# A helical minibinder against a bacterial heptose adenylyltransferase

An asparagine sits on an exposed strand of bacterial D-glycero-beta-D-manno-heptose 1-phosphate adenylyltransferase, offering a polar amide among valines and isoleucines. Nearby, glycine-containing loops leave their backbone open to hydrogen bonds. This is the surface that our 69-residue minibinder faces. Every interface described here comes from a model, and every effect on binding is computed from those structures rather than measured.

Target sequence: MTKLQSFESLGDLGRRLREEEKILVLANGAFDLLHVGHLRYLQGAAAAGDYLLVAVNSDASVRRAKGANRPVVPEAERAELVAGLGCVDAVIIFDEDRPDVVIRAFRPHVQAKGTDYRADEVPEAELMASIGGNVVIVGDPKDHSTTALVQRLGK

Starting binder: SLEAMRAEVRRMIAELERRFGDQLRRPGSVGGQLVASLARRLANEDLDAEVFRYMRRALARVRRELEAQ

The predicted pose of the binder on its target:
Amino acid sequence: MTKLQSFESLGDLGRRLREEEKILVLANGAFDLLHVGHLRYLQGAAAAGDYLLVAVNSDASVRRAKGANRPVVPEAERAELVAGLGCVDAVIIFDEDRPDVVIRAFRPHVQAKGTDYRADEVPEAELMASIGGNVVIVGDPKDHSTTALVQRLGK
Amino acid sequence: SLEAMRAEVRRMIAELERRFGDQLRRPGSVGGQLVASLARRLANEDLDAEVFRYMRRALARVRRELEAQ
Repeated sequence: MTKLQSFESLGDLGRRLREEEKILVLANGAFDLLHVGHLRYLQGAAAAGDYLLVAVNSDASVRRAKGANRPVVPEAERAELVAGLGCVDAVIIFDEDRPDVVIRAFRPHVQAKGTDYRADEVPEAELMASIGGNVVIVGDPKDHSTTALVQRLGK
Repeated sequence: SLEAMRAEVRRMIAELERRFGDQLRRPGSVGGQLVASLARRLANEDLDAEVFRYMRRALARVRRELEAQ
């Protein structure tokens, strides 16, 4: 019942929600230094279905992708902040570079990606198609970013 | 039957396009993206009953949202 999920429970959660005929949405990201662009992305994702699971990259995952100075905010706090948003129904932290493990376990109908992606460039598109799901692009044009905020503060 | 379910989904898409085509084609429309994606899958894939039931629910949701605008 808590918003924070484990991989042990994720498959059962997805199955129960499908039995309730809910449309399941996955959003994913680092959500480091949470900002309004993140909020609008997640609100757009929630609007695409009935239940929004957000997969948050672990600290190690972010470090691999962004370098040693990132993340600024630890994964437990990033997950807590995302879980505090009213449009978010559940949160899980994942260690891999991509949320493929979350997709396989949860089996969402829709993966929502931000406007910095084109639909044909989404890395998980083939996996989503293989489970019968779709990808949508949501959120505002990217004019808020953690990288830009960090640069303003001098790295 | 799967053939009947496919025909039903096809009819739902056609009706949405007929009634709400302009709204569906607006840049950034989530409903438009979903309808386009489902139409491509309908045309190109062998689909099972669970996927058709999902498509029905998703299209019904898009319709309700467009009707509320």

That asparagine is the target's Asn134. The binder's second helix runs along its strand, presenting Val30, Gln33, Leu34, Ser37 and Arg41, while the third helix presents Tyr54, Arg57 and Arg61. Each mutant is made from and compared with the working design, meaning the best so far, which is initially the starting binder.

## The side chains around Asn134 and Asp50

The first mutant changes binder tyrosine 54 to leucine and glutamate 65 to tryptophan, and is predicted to bind far worse. Tyr54 normally rests against the target's Ile23 and His109 and hydrogen bonds to Asn134, whereas Glu65 only grazes the target's Ala47. The mutant cannot be placed reliably. Losing the tyrosine is a plausible cause, but the paired edits leave that open.

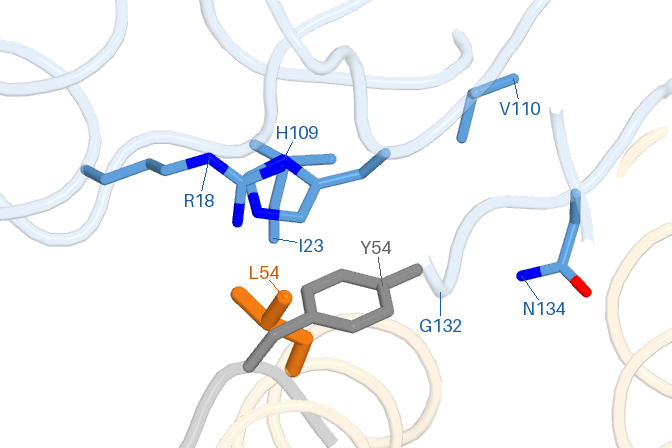
Tyrosine 54 to leucine, with the old side chain gray, the new one orange, and target residues including Ile23, His109 and Asn134 blue. The close-ups each come from a single predicted structure, whose polar contacts are dashed; the discussion ignores those that don't recur across predictions.

Changing serine 37 to asparagine together with arginine 61 to tyrosine is predicted to weaken binding greatly. In the working design, Ser37 hydrogen bonds to the target's Asn134, and Arg61 bonds to the backbone of target Ala47 and Gly49 while forming a salt bridge with Asp50. The edits enlarge one side chain and neutralize the other, but without a dependable pose neither can be singled out.

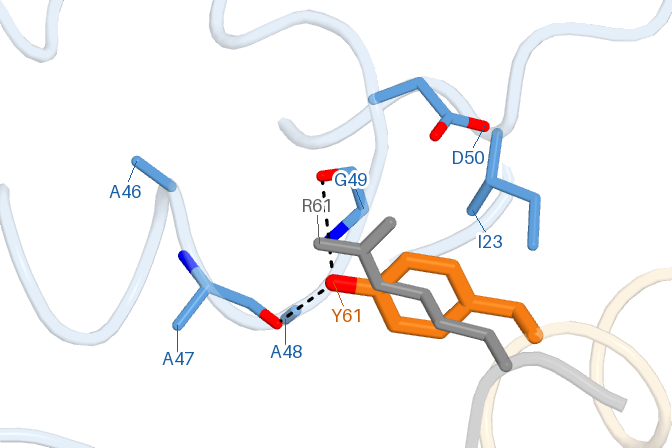
Arginine 61 to tyrosine, beside the target's Ala47, Gly49 and Asp50.

With tyrosine 54 to glutamate alone, the mutant is expected to be a much weaker binder. Glu54 does find partners on the target, forming a salt bridge with Arg18 and a hydrogen bond to His109, which it still lies against. However, the contacts with Ile23 and Asn134 are gone. The new polar interactions apparently cannot replace a ring that covers nonpolar surface and holds a hydroxyl at its tip.

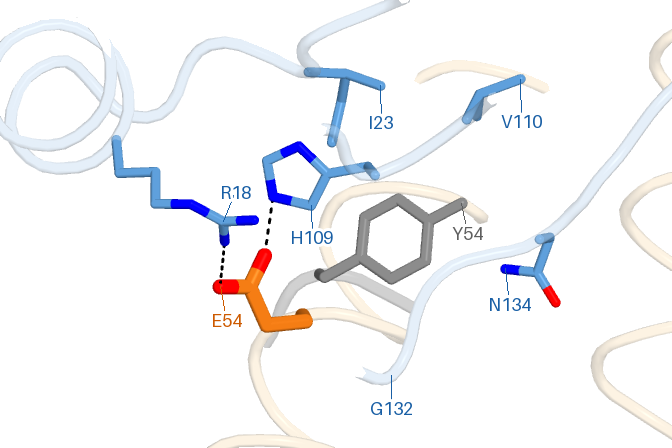
Tyrosine 54 to glutamate, among the target's Arg18, Ile23, His109 and Asn134.

Arginine 61 to leucine is predicted to weaken binding. Leu61 settles against the target's Ile23 and Gly49, so the position remains in the interface, but a hydrocarbon side chain can neither bond to the backbone nor pair with Asp50. This corner of the target seems better served by arginine, which combines hydrogen bond donors with a positive charge.

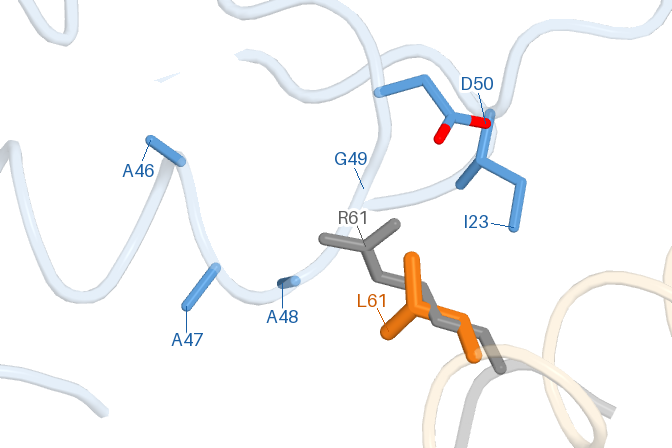
Arginine 61 to leucine, with the target's Ile23, Gly49 and Asp50.

A mutant carrying arginine 41 to histidine and tyrosine 54 to asparagine is predicted to bind far worse. Arg41 ordinarily lies on the target's Gly132 and bonds to its backbone, so these edits shorten contacting side chains on both helices. No trustworthy arrangement emerges for the complex. Although asparagine can hydrogen bond, it probably lacks the reach to stand in for Tyr54.

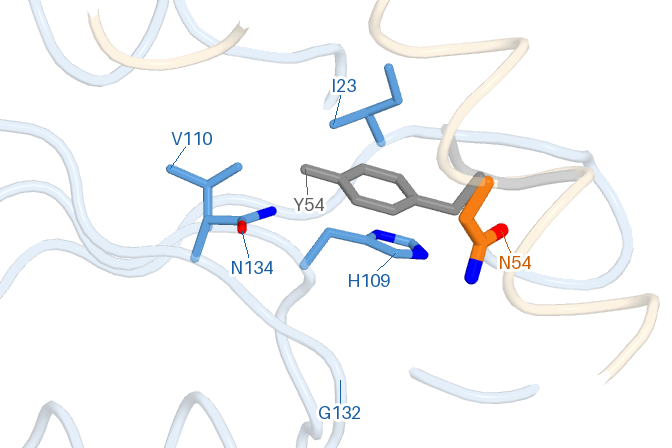
Tyrosine 54 to asparagine, overlaid on the working design's pose near the target's Ile23, His109 and Asn134.

Taking tyrosine 54 to glutamine, with nothing else altered, is predicted to weaken binding severely. The binder's position on the target becomes uncertain, leaving no new contacts to interpret. Glutamine carries its amide one carbon farther out than asparagine does, so a polar tip on a somewhat longer arm appears insufficient without the broad ring.

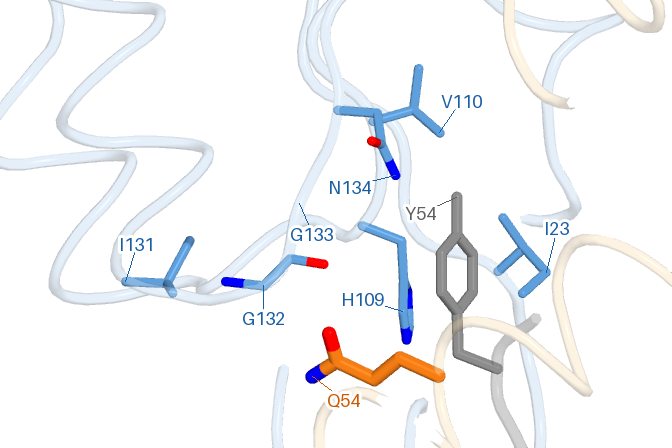
Tyrosine 54 to glutamine, facing the target's Ile23, His109, Val110 and Asn134.

Pairing valine 30 to leucine with arginine 61 to valine gives what is expected to be a far weaker binder. Val30 touches the target's Ala48 in the working design, and the mutant has no reliable pose to compare. Valine cannot reproduce the polar contacts of Arg61, though the extra bulk at position 30 may also contribute.

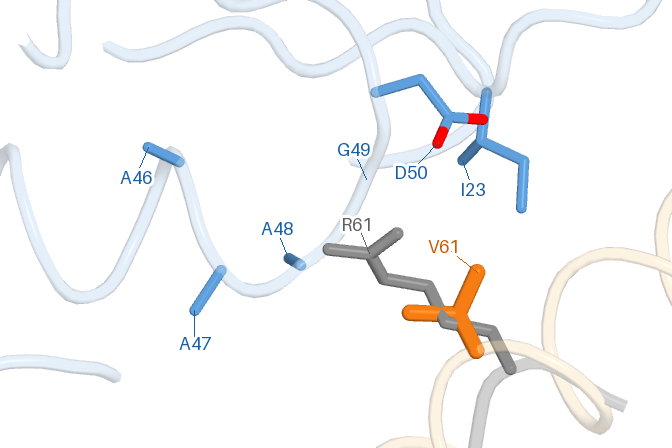
Arginine 61 to valine, near the target's Ala47, Gly49 and Asp50.

## The Gly132 loop and the adjoining strand

Trimming binder arginine 41 to alanine is predicted to weaken binding. Ala41 makes no lasting contact, giving up both the packing and the backbone hydrogen bond at the target's Gly132. Elsewhere, binder Glu50 gains a salt bridge to target Arg18, and binder Val51 comes against Gly132. These apparently fail to compensate, suggesting that position 41 needs enough length to reach the loop.

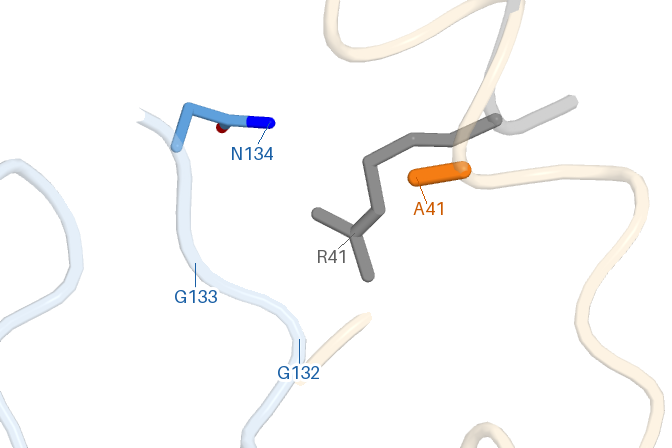
Arginine 41 to alanine, opposite the target's Gly132, Gly133 and Asn134.

The glutamine 33 to methionine mutant is predicted to bind worse. Gln33 lies across the target's Val136 and Ile137 and hydrogen bonds to the Ile137 backbone, whereas Met33 merely brushes them. Binder Val30 picks up target Gly44 and Ala47, and binder Ser37 bonds to the backbone of target Val135, without making up the difference. Since methionine is similar in length, the missing amide is the likely reason.

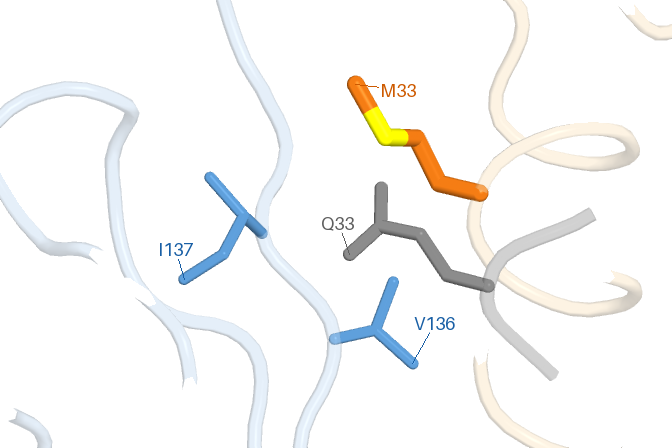
Glutamine 33 to methionine, alongside the target's Val136 and Ile137.

Changing tyrosine 54 to histidine is expected to produce a much weaker binder, and the complex has no convincing pose. Histidine is aromatic and can hydrogen bond, but it is smaller and more polar than tyrosine. It may be unable to cover the target's Ile23 and His109 while also reaching Asn134. The starting binder remains the working design.

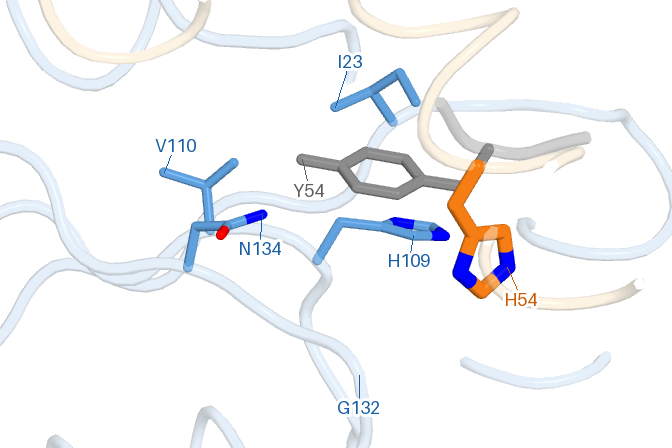
Tyrosine 54 to histidine, amid the target's Ile23, His109 and Asn134.

Changing methionine 55 to tyrosine is predicted to strengthen binding. Met55 has no persistent target contact, and Tyr55 only just reaches the target's Gly132. Around it, binder Val30 gains packing with target Val136, binder Leu34 meets Asn134, and Arg41 trades its backbone bond at Gly132 for one at target Ala129. The benefit may therefore come from how the helices sit as a whole. Tyr55 is carried forward in the working design.

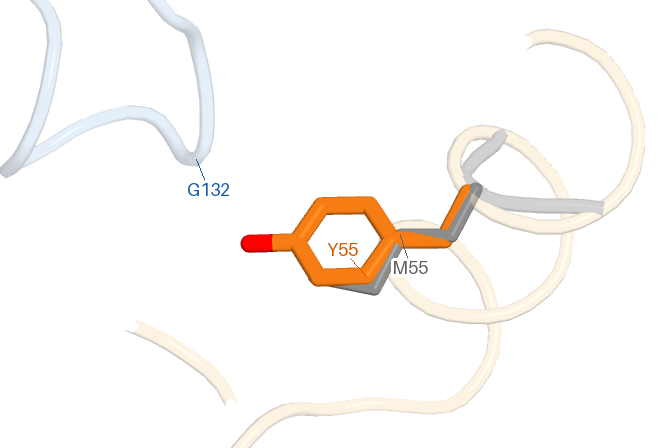
Methionine 55 to tyrosine, next to the target's Gly132.

## The helix faces and the scaffold behind them

On this background, valine 30 to asparagine with leucine 34 to arginine is predicted to bind far worse. Val30 and Leu34 provide nonpolar packing against the target's Val136 and Asn134, respectively. The mutant cannot be positioned with confidence. Burying an amide and a charge here would plausibly be costly, though the share of each edit is unknown.

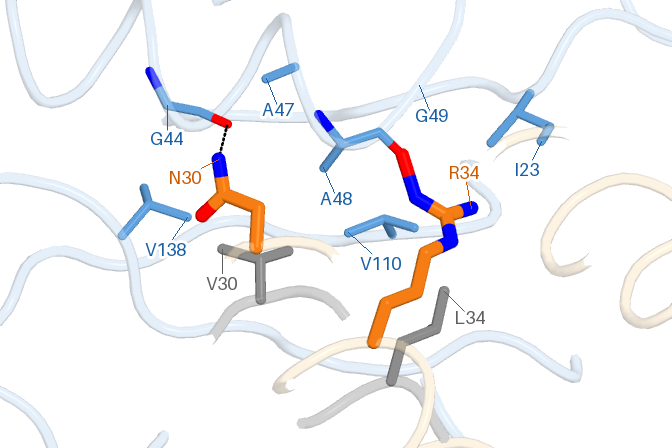
Valine 30 to asparagine and leucine 34 to arginine, with the target's Ile23, Ala48, Val110 and Val138.

Combining valine 51 to isoleucine with arginine 61 to serine is predicted to weaken binding sharply. Val51 barely reaches the target's Gly132, while Arg61 still engages Ala47, Gly49 and Asp50. The mutant's own contacts are unresolved. A short, neutral serine would forfeit the salt bridge, in keeping with the other replacements of Arg61, but an effect of Ile51 cannot be excluded.

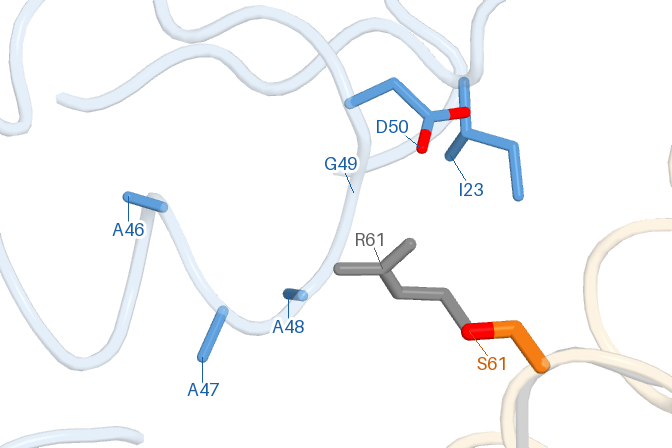
Arginine 61 to serine, by the target's Ala47, Gly49 and Asp50.

Arginine 41 to isoleucine is predicted to leave binding about the same. Arg41 now bonds to the backbone of target Ala129 and Gly133, and Ile41 instead packs against Ala129, Gly132 and Asn134. Binder Leu38, Glu45 and Glu50 gain contacts, while Val30 and Gln33 lose packing along the strand. The changes seem to cancel, suggesting that packing can substitute for hydrogen bonding here. The working design keeps Arg41.

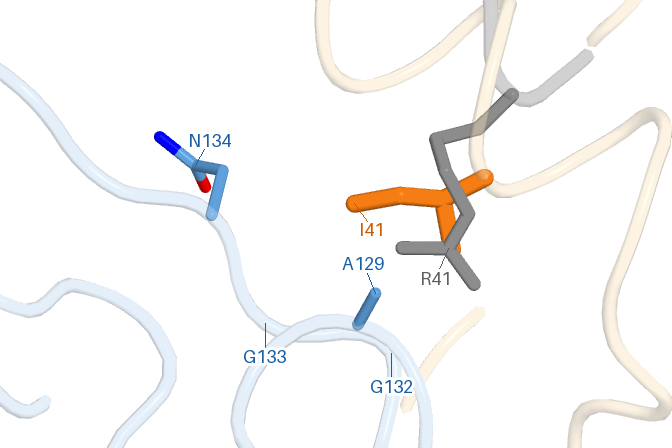
Arginine 41 to isoleucine, with the target's Ala129, Gly132, Gly133 and Asn134.

The valine 9 to alanine mutant is expected to be a stronger binder. Position 9 lies in the binder's first helix, and neither side chain holds any contact with the target. Elsewhere, Val30 and Leu34 lose their packing with target Val136 and Asn134, and Ser37 loses its hydrogen bond to Asn134. The contacts do not explain this result. Ala9 joins Tyr55 in the working design.

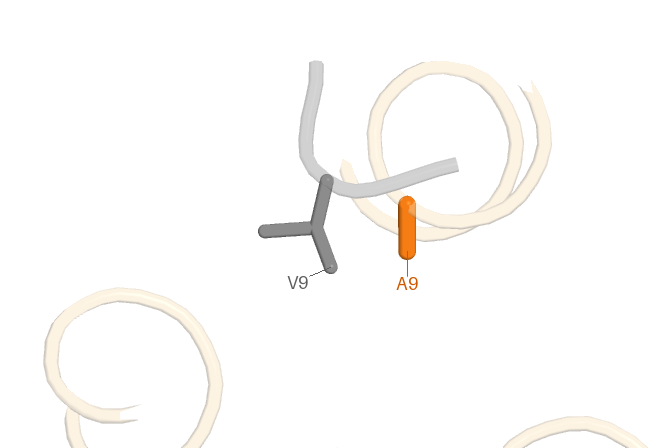
Valine 9 to alanine, with no target residue near enough to be shown.

## The rim from Gly132 to Arg18

Changing leucine 38 to isoleucine along with arginine 41 to asparagine gives a mutant predicted to bind better. Leu38 has no stable contact, and Ile38 lightly touches the target's Asn134. Where Arg41 bonds to the backbone of target Ala129 and Gly133, Asn41 bonds to that of Gly132 and Gly133, still resting on Gly132.

Farther along the helix, Val30 regains target Val136, and Leu34 lies against both Asn134 and Val136. A compact amide may suit the glycine loop and help the helix sit snugly on the strand, but neither edit is tested alone. Both enter the working design.

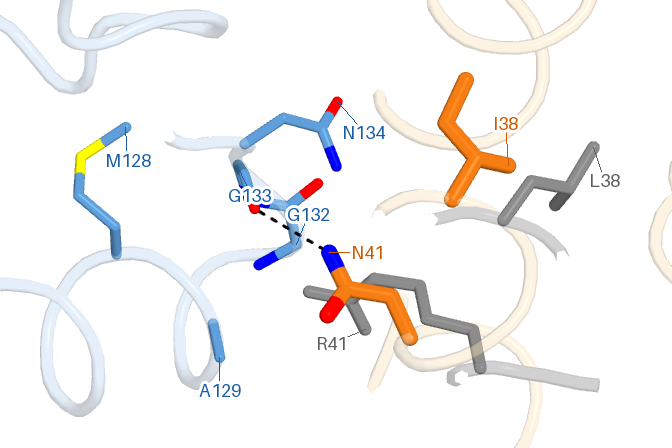
Arginine 41 to asparagine and leucine 38 to isoleucine, beside the target's Ala129, Gly132, Gly133 and Asn134.

Glutamate 50 to lysine together with tyrosine 55 to tryptophan is predicted to weaken binding greatly. Glu50 lies against the target's Arg18 and hydrogen bonds to His109, and Lys50 holds neither. Tyr55 by now both packs against target Gly132 and bonds to its backbone, while Trp55 keeps only the bond.

Binder Asn41 also leaves Gly132 and Gly133 for the Ala129 backbone, although Leu47 gains contact with Gly132 and Tyr54 bonds to the His109 backbone. Repulsion between lysine and Arg18, or crowding of the loop by the larger ring, could account for the loss. Neither edit is kept.

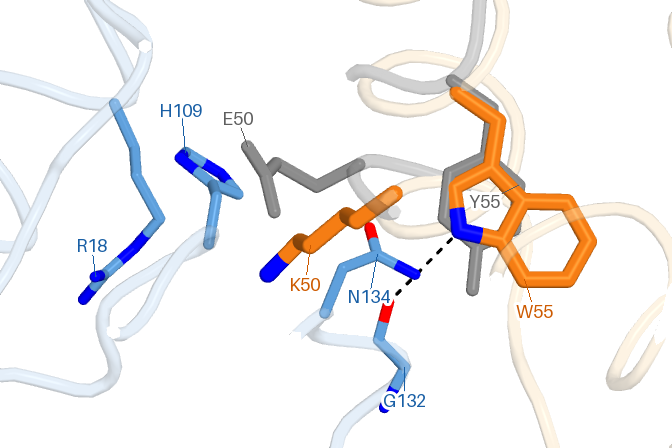
Tyrosine 55 to tryptophan and glutamate 50 to lysine, near the target's Arg18, His109 and Gly132.

## The whole interface

The best design of the series carries valine 9 to alanine, leucine 38 to isoleucine, arginine 41 to asparagine and methionine 55 to tyrosine. It is predicted to bind far better than the starting binder, and its interface is modelled with confidence.

Final binder: SLEAMRAEARRMIAELERRFGDQLRRPGSVGGQLVASIARNLANEDLDAEVFRYYRRALARVRRELEAQ

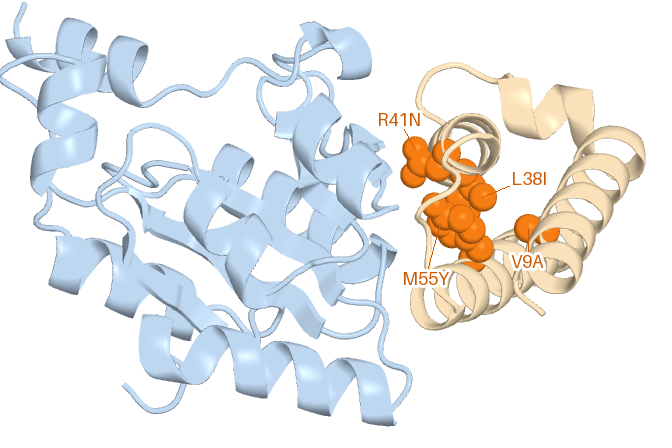
The final complex, with the target pale blue, the binder pale orange, and side chains that differ from the start as orange spheres.

On the binder's third helix, the predictions most clearly favor tyrosine at position 54, with its ring against the target's Ile23, His109 and Val110 and its hydroxyl bonded to Asn134. They favor arginine at 61, serving both target Asp50 and the neighboring backbone, and tyrosine over methionine at 55, beside Gly132. Binder Glu50 meets target Arg18 and His109, and binder Arg57 bonds to the backbone of target Glu21, though neither contribution is isolated.

On the second helix, the favored pattern is nonpolar side chains at 30 and 34, glutamine at 33 for the target's Ile137 backbone, and a small polar serine at 37 for Asn134. Of these, only Gln33 is supported by a single edit. Position 41 accepts different chemistries that reach the glycine loop, and does best here as asparagine alongside Ile38. Away from the interface, alanine is preferred to valine at 9 for reasons that remain unclear.

The predictions argue against replacing Tyr54, even with another polar or aromatic residue such as glutamine or histidine, against nonpolar substitutes at 33 or 61, and against cutting position 41 back to alanine. Paired edits also caution against polar or charged side chains at 30 and 34, and against lysine at 50 with tryptophan at 55. Overall, they favor a binder that covers the nonpolar surface around Asn134 while offering hydrogen bonds to the exposed backbone at its edges.